The binder covers a surface in two parts: a long loop rich in glycine, proline and serine, and a neighbouring set of strands carrying both hydrophobic and charged side chains. This surface belongs to a DUF861 domain-containing protein from Rhodobacterales, and the binder is a nanobody.

Target sequence: MAARFFALDPHGPQGGIQPGSSIDIANVLSGTPNERSASFASLGARFDVGIFVSDAYEERIDDYPVFEVMVILDGHATAESDDGVVTALEPGRVYLLEPGWSGTWRQSEAVRKFTVVFQP

Starting nanobody: EVQLVESGGGLVQAGGSLRLSCAASGFTVSKHLMTWYRQAPGKEREWVAAIDSGGNTFYADSVKGRFTISRDNSKNTVYLQMNSLKPEDTAVYYCNVEEKVVRRLFKQYWGQGTQVTVSS

Here is the predicted structure of the unmutated complex.
């Protein structure tokens, strides 16, 4: 496949954003995420660049398995680590979640974000 | 080995109906998100319909009210009933399943596709 240089559309690829299954429902503490996503590029189940949309929900995270860069496009969330550090996620800001992180993800509204995921 | 085999495509006049089948082997369709996509010449592949492990169904706006996704767990098969077909529905239709490797990272499996041609 030929190498590409292209912009990521903040509303998703031309083929649309479809239901996804990244969020493990067993870890959902409240709300219904109604996960939708699409991939812009990926490399063998090790690397993905995509767009991810979810409704308000809360989730328990234990030992996150990957690096995830989040570029928040719309909406707000908080991530509270088990050691008590609270990070607010806001539109126009970029965040990194590292493997091994544990805590609680809370979103009181829909969030739309670009994501870059890498499994080392 | 995961395999997906689509069938049921063909030539049909506008306003007509077709039923596509996706016979699956190597996994249990009722335990996964199963998705139909389509790709017309010169266009990107787009999602059409999905059915999740709970039996909830989802449709792209362009096909709502005309297409119905369903499954038969005893035959390990997913169906797409396409009614009120339009020339714009002309495409190769693909069945898809994802195997979650880890959160946000999936291995994709695709069938070879079945051609649907809708004449005016």
């Amino acid at each position: 496949m030929a190498a590409r240089f292209f912009a990521l559309d903040p509303h998703g690829p031309q083929g649309g954003i479809q239901p996804g299954s990244s969020i493990d429902i067993a870890n959902v503490l409240s709300g219904t995420p109604n996960e939708r996503s699409a991939s812009f590029a990926s490399l063998g189940a090790r690397f993905d660049v995509g767009i991810f949309v979810s409704d308000a929900y809360e989730e328990r995270i234990d030992d996150y398995p990957v690096f995830e860069v989040m570029v928040i496009l719309d909406g707000h969330a908080t991530a509270e680590s088990d050691d008590g550090v609270v990070t607010a996620l806001e539109p126009g800001r970029v965040y990194l979640l590292e493997p091994g992180w544990s805590g609680t993800w809370r979103q009181s509204e829909a969030v739309r974000k670009f994501t870059v995921v890498f499994q080392p | 080995e995961v395999q997906l085999v689509e069938s049921g495509g063909g030539l049909v006049q506008a306003g007509g109906s077709l039923r596509l089948s996706c016979a699956a082997s190597g996994f249990t369709v009722s335990k996964h998100l199963m998705t139909w996509y389509r790709q017309a010449p010169g266009k990107e592949r787009e999602w059409v319909a999905a059915i999740d492990s709970g039996g909830n169904t989802f449709y792209a706006d362009s096909v709502k009210g005309r297409f119905t996704i369903s499954r038969d767990n005893s035959k390990n098969t997913v169906y797409l009933q396409m009614n009120s077909l339009k020339p714009e529905d002309t495409a190769v239709y693909y069945c898809n399943v994802e195997e979650k490797v880890v959160r946000r990272l999936f291995k994709q499996y695709w069938g070879q596709g079945t051609q649907v041609t809708v004449s005016s």

Residues are numbered sequentially along each chain, not by an antibody scheme. Every structure and outcome here is computed by prediction, and none is measured in an experiment.

At the start, the nanobody's framework residues Tyr37, Glu44, Glu46 and Trp47 lie along the target loop between Gln14 and Pro19. Its third hypervariable loop, CDR3, reaches from the target's Ser21 and Ser22 onto the strands. All changes are in the binder, and each variant is made from, and compared with, the best design so far.

## Variant 1: position 98

The CDR3 change p.Glu98Arg is expected to help. Glutamate only grazes the target's Ser21, while arginine lightly touches its Gln18 and Ser37, and binder Trp47 gains packing against target Ile17. A longer, positive side chain may suit this polar edge, though such faint contacts explain little. Arg98 is carried forward.

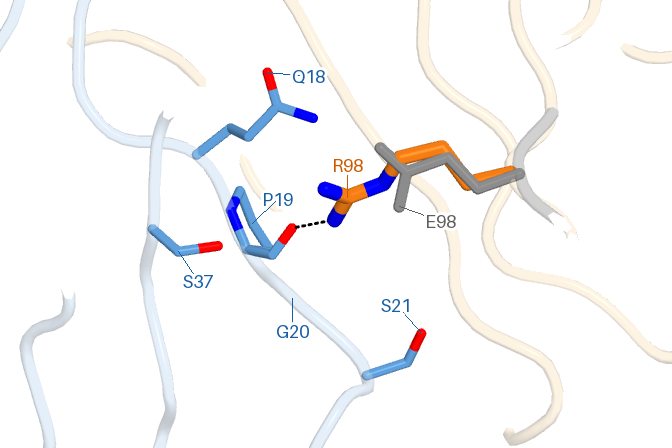
The p.Glu98Arg change near target Gln18, Ser21 and Ser37, with the old side chain gray, the new one orange and target residues blue. Only one of the repeated predictions is pictured each time, with dashes for its possible hydrogen bonds; some don't hold up in repeat predictions, and the text doesn't count them.

## Variant 2: position 104

With p.Arg104Asn, the nanobody is expected to be a weaker binder. Arginine in this CDR3 position rests on the target's Phe52 and Val117 and forms a salt bridge with Glu68, although it lies near the positive Lys113. Asparagine keeps Val117 and hydrogen-bonds to Ser22 and Glu68, but leaves Phe52. Losing that aromatic contact may contribute, and Arg104 stays.

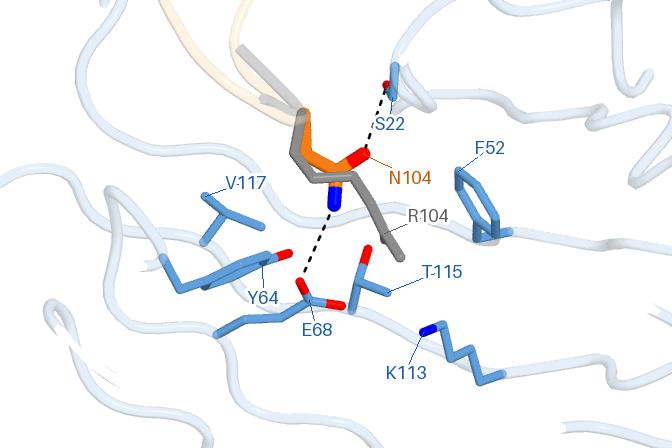
The p.Arg104Asn change among target Ser22, Phe52, Glu68, Lys113 and Val117.

## Variant 3: positions 103 and 106

The CDR3 pair p.Arg103Asp/p.Phe106Leu brings a large predicted loss. Arg103 pairs with the target's Glu59 and leans on Tyr64, whereas aspartate does neither and puts a negative charge near target Asp24. Leucine merely brushes Ser22, where phenylalanine packs. Binder Arg104 takes over Glu59 and Tyr64 without rescuing the design. Charge reversal is a plausible cause, but the two effects cannot be separated.

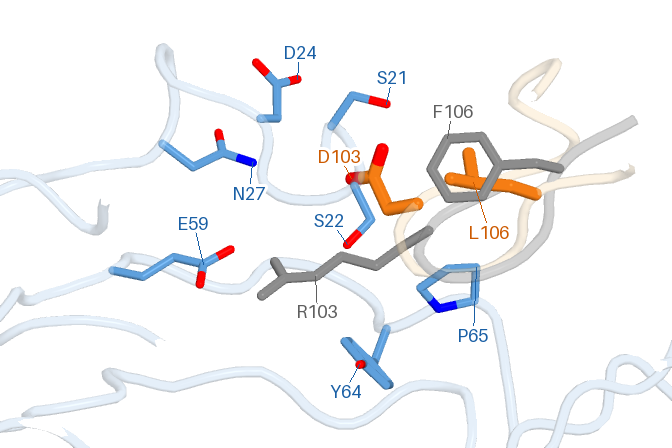
The p.Arg103Asp/p.Phe106Leu changes with target Ser22, Asp24, Glu59 and Tyr64.

## Variant 4: positions 58 and 102

The variant p.Phe58Gln/p.Val102Ser scores below the best design so far. In CDR2, glutamine still meets the target's Pro19, but without an aromatic face to lay against the proline ring. In CDR3, serine trades valine's packing on target Pro65 and Val66 for a hydrogen bond to Gln119. Both changes make a nonpolar contact polar, and either could be responsible.

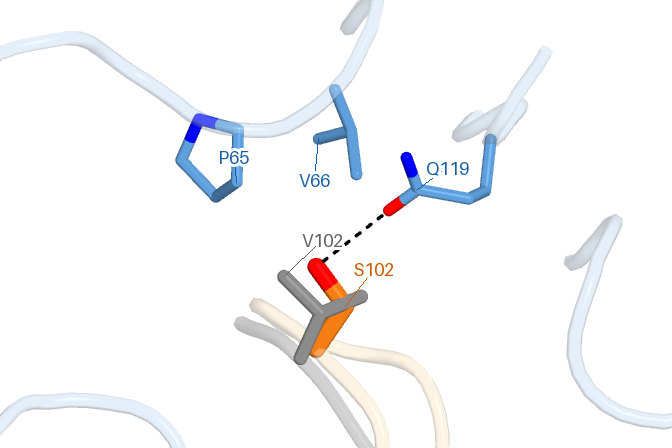
The p.Val102Ser change beside target Pro65, Val66 and Gln119.

## Variant 5: positions 33 and 105

Together, p.Leu33Phe/p.Leu105Gln are predicted to destabilize the complex severely. No reliable binding arrangement emerges, so only the old contacts can be read. Leu33, in CDR1, sits against the target's Gly20, and Leu105, in CDR3, covers Ala45 through Asp48 and Val117. A bulky ring might crowd the first site, or a polar amide might fit the second poorly.

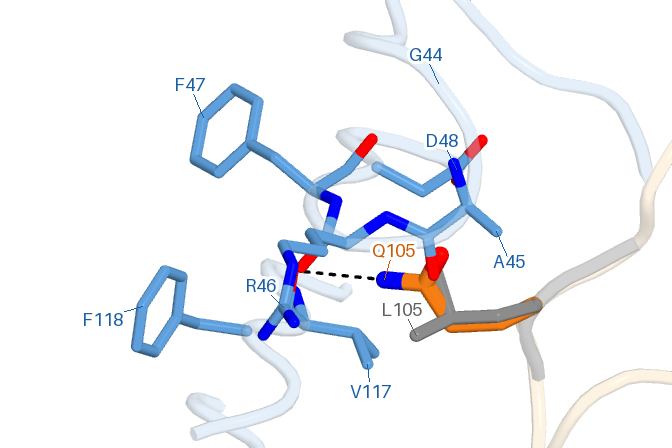
The p.Leu105Gln change with target Ala45, Arg46, Phe47, Asp48 and Val117.

## Variant 6: positions 98 and 102

The combination p.Arg98Asp/p.Val102Ala is expected to hurt considerably. Aspartate makes no lasting contact where arginine touches the target's Gln18 and Ser37, and alanine retreats from Pro65 and Val66 to light contact with Val66 and Gln119. The framework also loses its hold on target Gln14 and its hydrogen bond to Gln18. An acid at 98 is suspect given variant 1, although it is not isolated here.

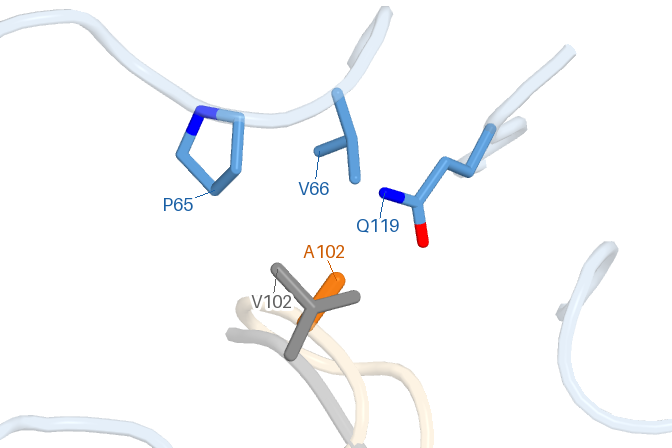
The p.Val102Ala change near target Pro65, Val66 and Gln119.

## Variant 7: position 108

A predicted loss follows p.Gln108His. Neither side chain at this CDR3 position makes steady contact with the target. Elsewhere, binder Glu44 exchanges packing on target Gln14 for a salt bridge to Arg4, and binder Trp47 loses its backbone-to-backbone hydrogen bond with Gly15. Any effect seems indirect, and local contacts do not explain it.

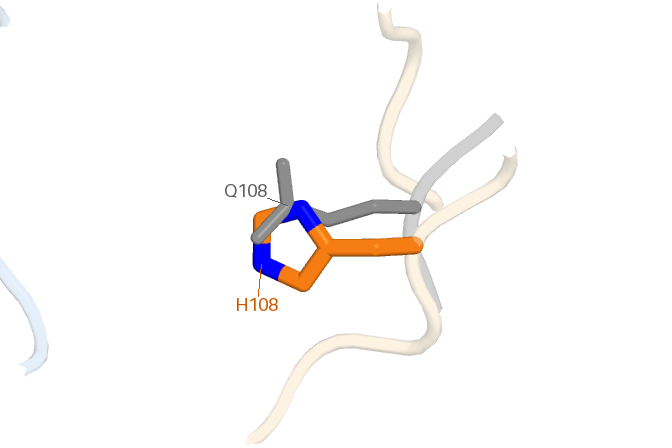
The p.Gln108His change, with no target residue close enough to draw.

## Variant 8: positions 58 and 106

The nanobody carrying p.Phe58Val/p.Phe106Trp is expected to be a much weaker binder. Valine retains contact with the target's Pro19. Tryptophan, though larger than phenylalanine, replaces packing on target Ser22 with glancing contacts at Ser21, Ser22, Gly44 and Ala45. Binder Trp47 also loosens from Gly16 and Ile17. Shape may matter more than hydrophobicity at one or both positions.

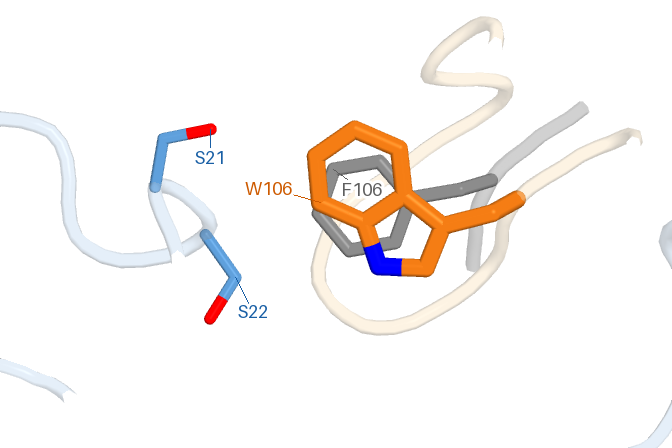
The p.Phe106Trp change beside target Ser21 and Ser22.

## Variant 9: positions 100 and 101

The adjacent CDR3 changes p.Lys100Arg/p.Val101Pro score far below the best design so far. The prediction yields no dependable complex. Beforehand, Lys100 hydrogen-bonds to the backbone of target Ser21 and Ser22, and Val101 rests on Ala45. Arginine keeps the charge but alters the donor geometry, while proline restricts the backbone, so either might upset the loop.

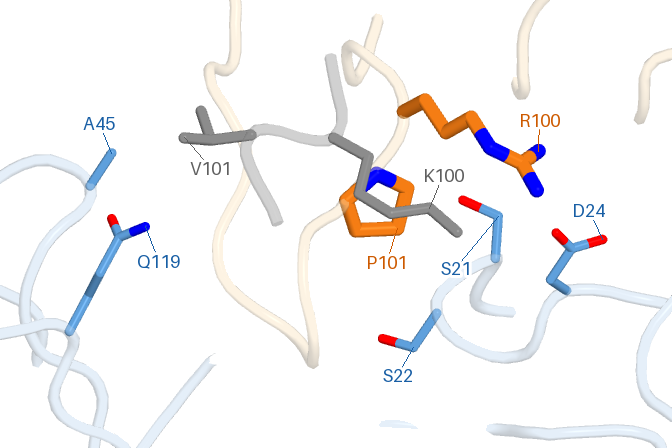
The p.Lys100Arg/p.Val101Pro variant laid onto the earlier design's pose, near target Ser21, Ser22 and Ala45.

## Variant 10: positions 33 and 106

For p.Leu33Ile/p.Phe106Arg, the predicted loss is large. The binder cannot be placed with confidence. Isoleucine moves a branch closer to the backbone where Leu33 meets target Gly20, and arginine puts a flexible charged group where Phe106 meets target Ser22. The latter is the greater chemical departure, but its share of the loss is unknown.

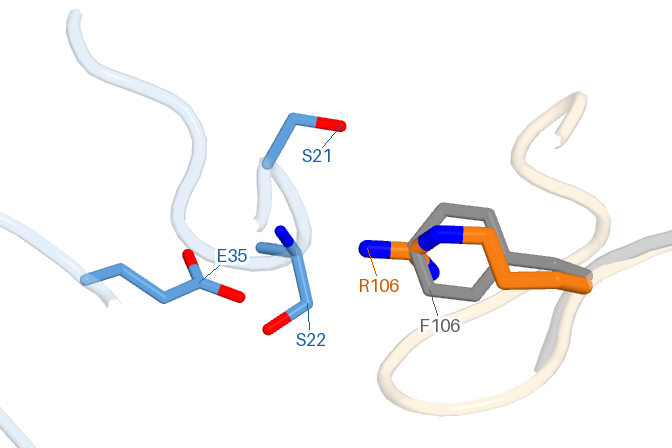
The p.Phe106Arg change with target Ser21, Ser22 and Glu35.

## Variant 11: positions 104 and 106

Introducing p.Arg104Tyr/p.Phe106Leu is predicted to destabilize the complex. Tyrosine appears well accommodated: it packs against the target's Ser22, Phe52, Glu68 and Val117, and replaces the like-charge approach to Lys113 with a hydrogen bond, though the salt bridge goes. Leucine leaves Ser22 and just reaches target Gly44. A cost at 106 could be masking an acceptable residue at 104.

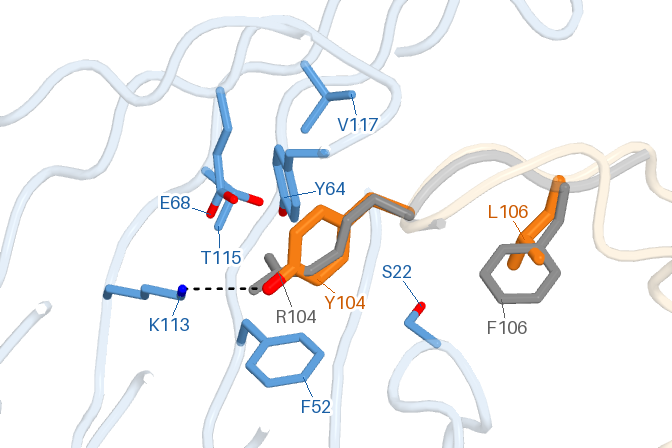
The p.Arg104Tyr/p.Phe106Leu changes with target Ser22, Phe52, Glu68, Lys113 and Val117.

## Variant 12: positions 102 and 106

The pair p.Val102Gly/p.Phe106Asp is expected to hurt badly. No trustworthy arrangement of the two proteins is found. Glycine removes the side chain that meets target Pro65 and Val66 and makes CDR3 more flexible, while aspartate replaces the ring on target Ser22 with a small acid. Losing both nonpolar supports may leave the loop poorly seated.

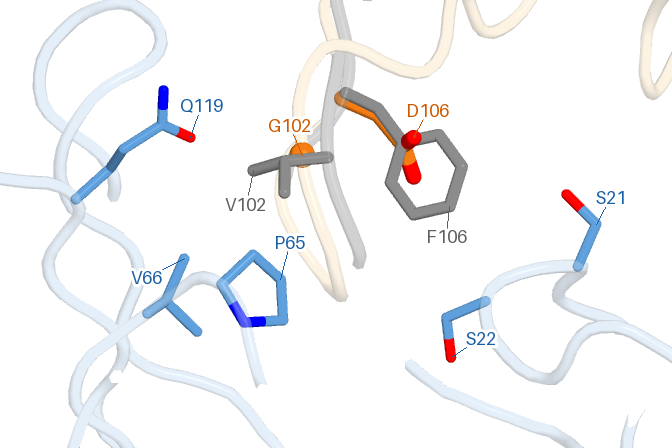
The p.Val102Gly/p.Phe106Asp changes near target Ser21, Ser22, Pro65 and Val66.

## Variant 13: positions 58 and 100

With p.Phe58Trp/p.Lys100Gln, a weaker binder is expected. Tryptophan preserves packing on the target's Pro19. Glutamine stays against target Ser22 but lacks lysine's hydrogen bonds to the Ser21 and Ser22 backbone, and binder Trp47 slips from Gly16 and Ile17. The missing ammonium group, a good partner for backbone carbonyls, may matter, as may the larger ring at 58.

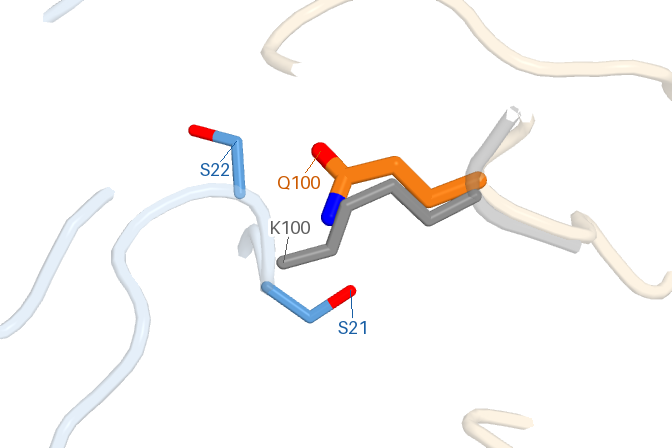
The p.Lys100Gln change beside target Ser21 and Ser22.

## Variant 14: positions 104 and 105

The changes p.Arg104Asp/p.Leu105Asn leave the predicted stability about the same. Aspartate reverses arginine's electrostatics, pairing with target Lys113 while lying near Glu35 and Glu68; it keeps Phe52 and adds a backbone hydrogen bond to Ser22. Asparagine gives up much of leucine's packing but holds target Val117 and bonds to the Ala45 backbone. New polar contacts may offset the losses. Neither change is kept.

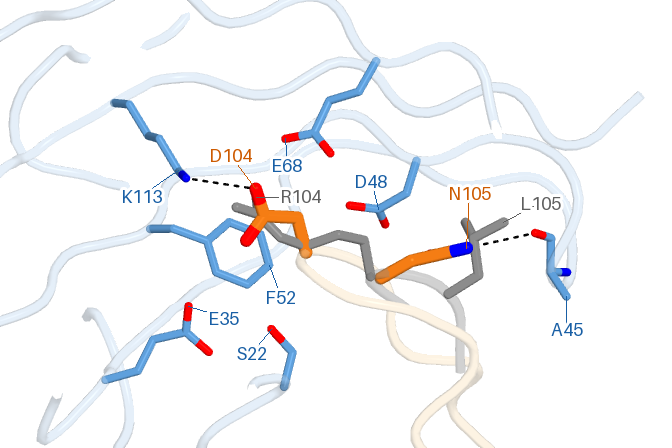
The p.Arg104Asp/p.Leu105Asn changes among target Ser22, Ala45, Phe52, Glu68 and Lys113.

## Variant 15: positions 104 and 107

The CDR3 pair p.Arg104His/p.Lys107Thr is predicted to stabilize the complex. Histidine keeps arginine's packing on target Phe52 and Val117, hydrogen-bonds to Glu68 and, through its backbone, to Ser22, and avoids the like-charge approach to Lys113. Threonine skims target Ala45, whereas lysine has no stable contact. A compact, mostly neutral ring plausibly suits this site of mixed charge, but the credit belongs to the pair. Both are carried forward.

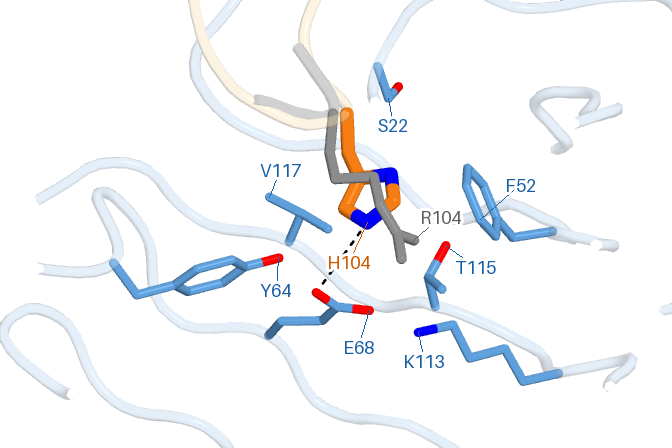
The p.Arg104His change among target Ser22, Phe52, Glu68, Lys113 and Val117.

## Variant 16: positions 50 and 102

A predicted gain comes with p.Ala50Val/p.Val102Ala. In CDR2, valine just reaches the target's Gln18 and Pro19, which alanine does not steadily touch. Ala102 gives up packing on target Pro65, Val66 and Gln119, keeping only light contact with the last two. Binder Arg98 now hydrogen-bonds to Gln18, and Leu33 returns to Gly20, so a better fit along the target loop may be responsible. Ala102, also present in variant 6, is evidently tolerated in this setting. Both changes are retained.

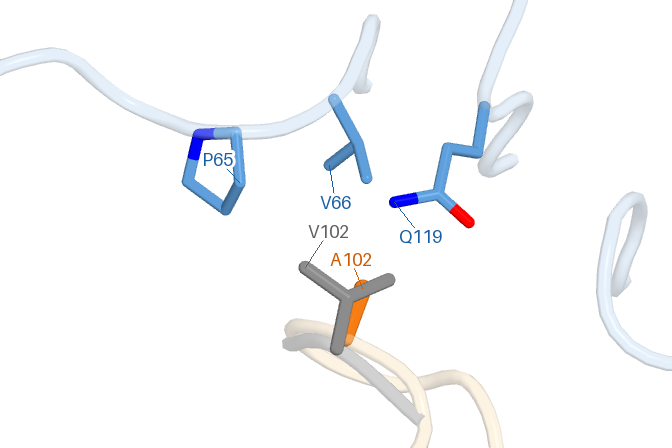
The p.Val102Ala change beside target Pro65, Val66 and Gln119.

## Variant 17: positions 57 and 108

The variant p.Thr57Ile/p.Gln108His scores above the best design so far. Neither the CDR2 position nor the CDR3 position touches the target consistently, before or after. Binder Ala102 gains packing on target Pro65, and Phe106 on Ser21, but the contacts give no direct explanation. Since His108 alone is unfavorable in variant 7, either Ile57 or the intervening changes may make the difference. Both are kept.

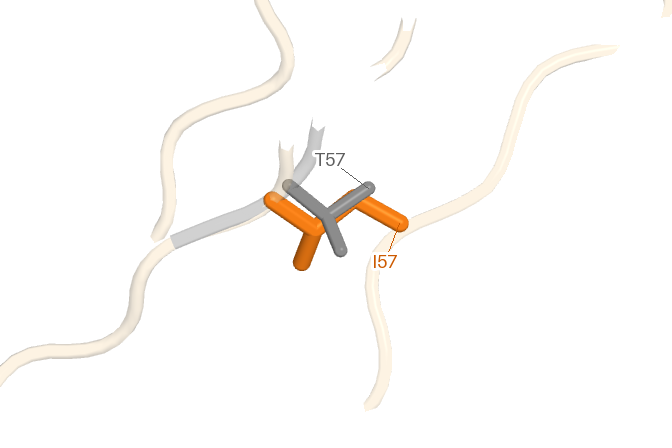
The p.Thr57Ile change, with no target residue near enough to show.

## Variant 18: positions 103 and 104

The combination p.Arg103Gly/p.His104Arg is predicted to destabilize the complex greatly. Glycine forfeits the salt bridge to target Glu59 and the packing on Ser22, Ile23 and Tyr64, only grazing Tyr64 and Pro65. Arg104 keeps Phe52 and pairs with Glu68, but loses Ser22 and Val117 and again approaches Lys113. As earlier leading designs carry Arg104, removing Arg103 is probably a major part of the loss.

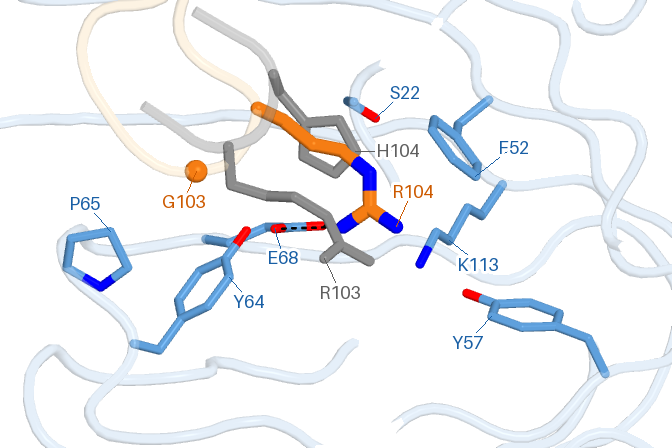
The p.Arg103Gly/p.His104Arg changes with target Ser22, Phe52, Tyr64, Glu68 and Lys113.

## What the target asks of a binder

The best design overall is variant 17, carrying p.Ala50Val/p.Thr57Ile/p.Glu98Arg/p.Val102Ala/p.Arg104His/p.Lys107Thr/p.Gln108His. Its interface is confidently modelled, and it is expected to be a much stronger binder than the starting nanobody.

Final nanobody: EVQLVESGGGLVQAGGSLRLSCAASGFTVSKHLMTWYRQAPGKEREWVAVIDSGGNIFYADSVKGRFTISRDNSKNTVYLQMNSLKPEDTAVYYCNVREKVARHLFTHYWGQGTQVTVSS

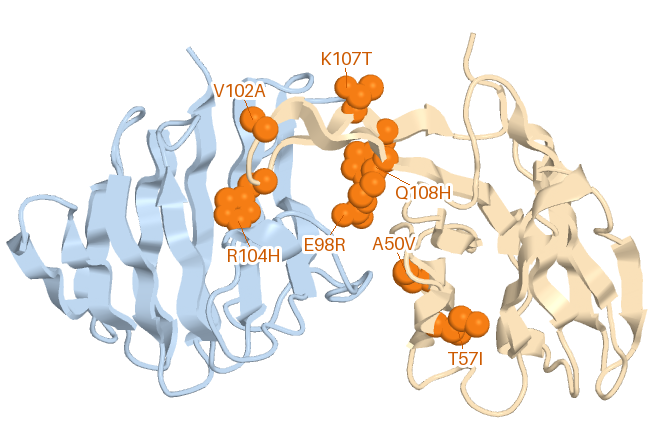
The whole final complex, with the target pale blue, the binder pale orange and the side chains that differ from the start as orange spheres.

Along the target loop, the predictions favor hydrogen bonding combined with close nonpolar packing. Binder Trp47 follows the stretch from Gly15 to Pro19, while Thr35, Tyr37 and Arg98 bond to Gln18. Binder Val50 and Phe58 meet Pro19, Leu33 meets Gly20, and Lys100 and Phe106 hold Ser22.

Across the strands, they favor a long, positive side chain at binder position 103, reaching target Glu59 and Tyr64. Position 104 does best as histidine, lying on Phe52 and Val117 and bonding to Glu68. Leu105 covers the patch around Phe47, though asparagine is tolerated alongside Asp104, and a small nonpolar residue suffices at 102.

The predictions argue against an acid at binder position 98, asparagine at 104, and replacing Leu33, Phe58, Lys100, Arg103 or Phe106. Those five are only ever changed alongside another residue, so their individual importance remains an inference.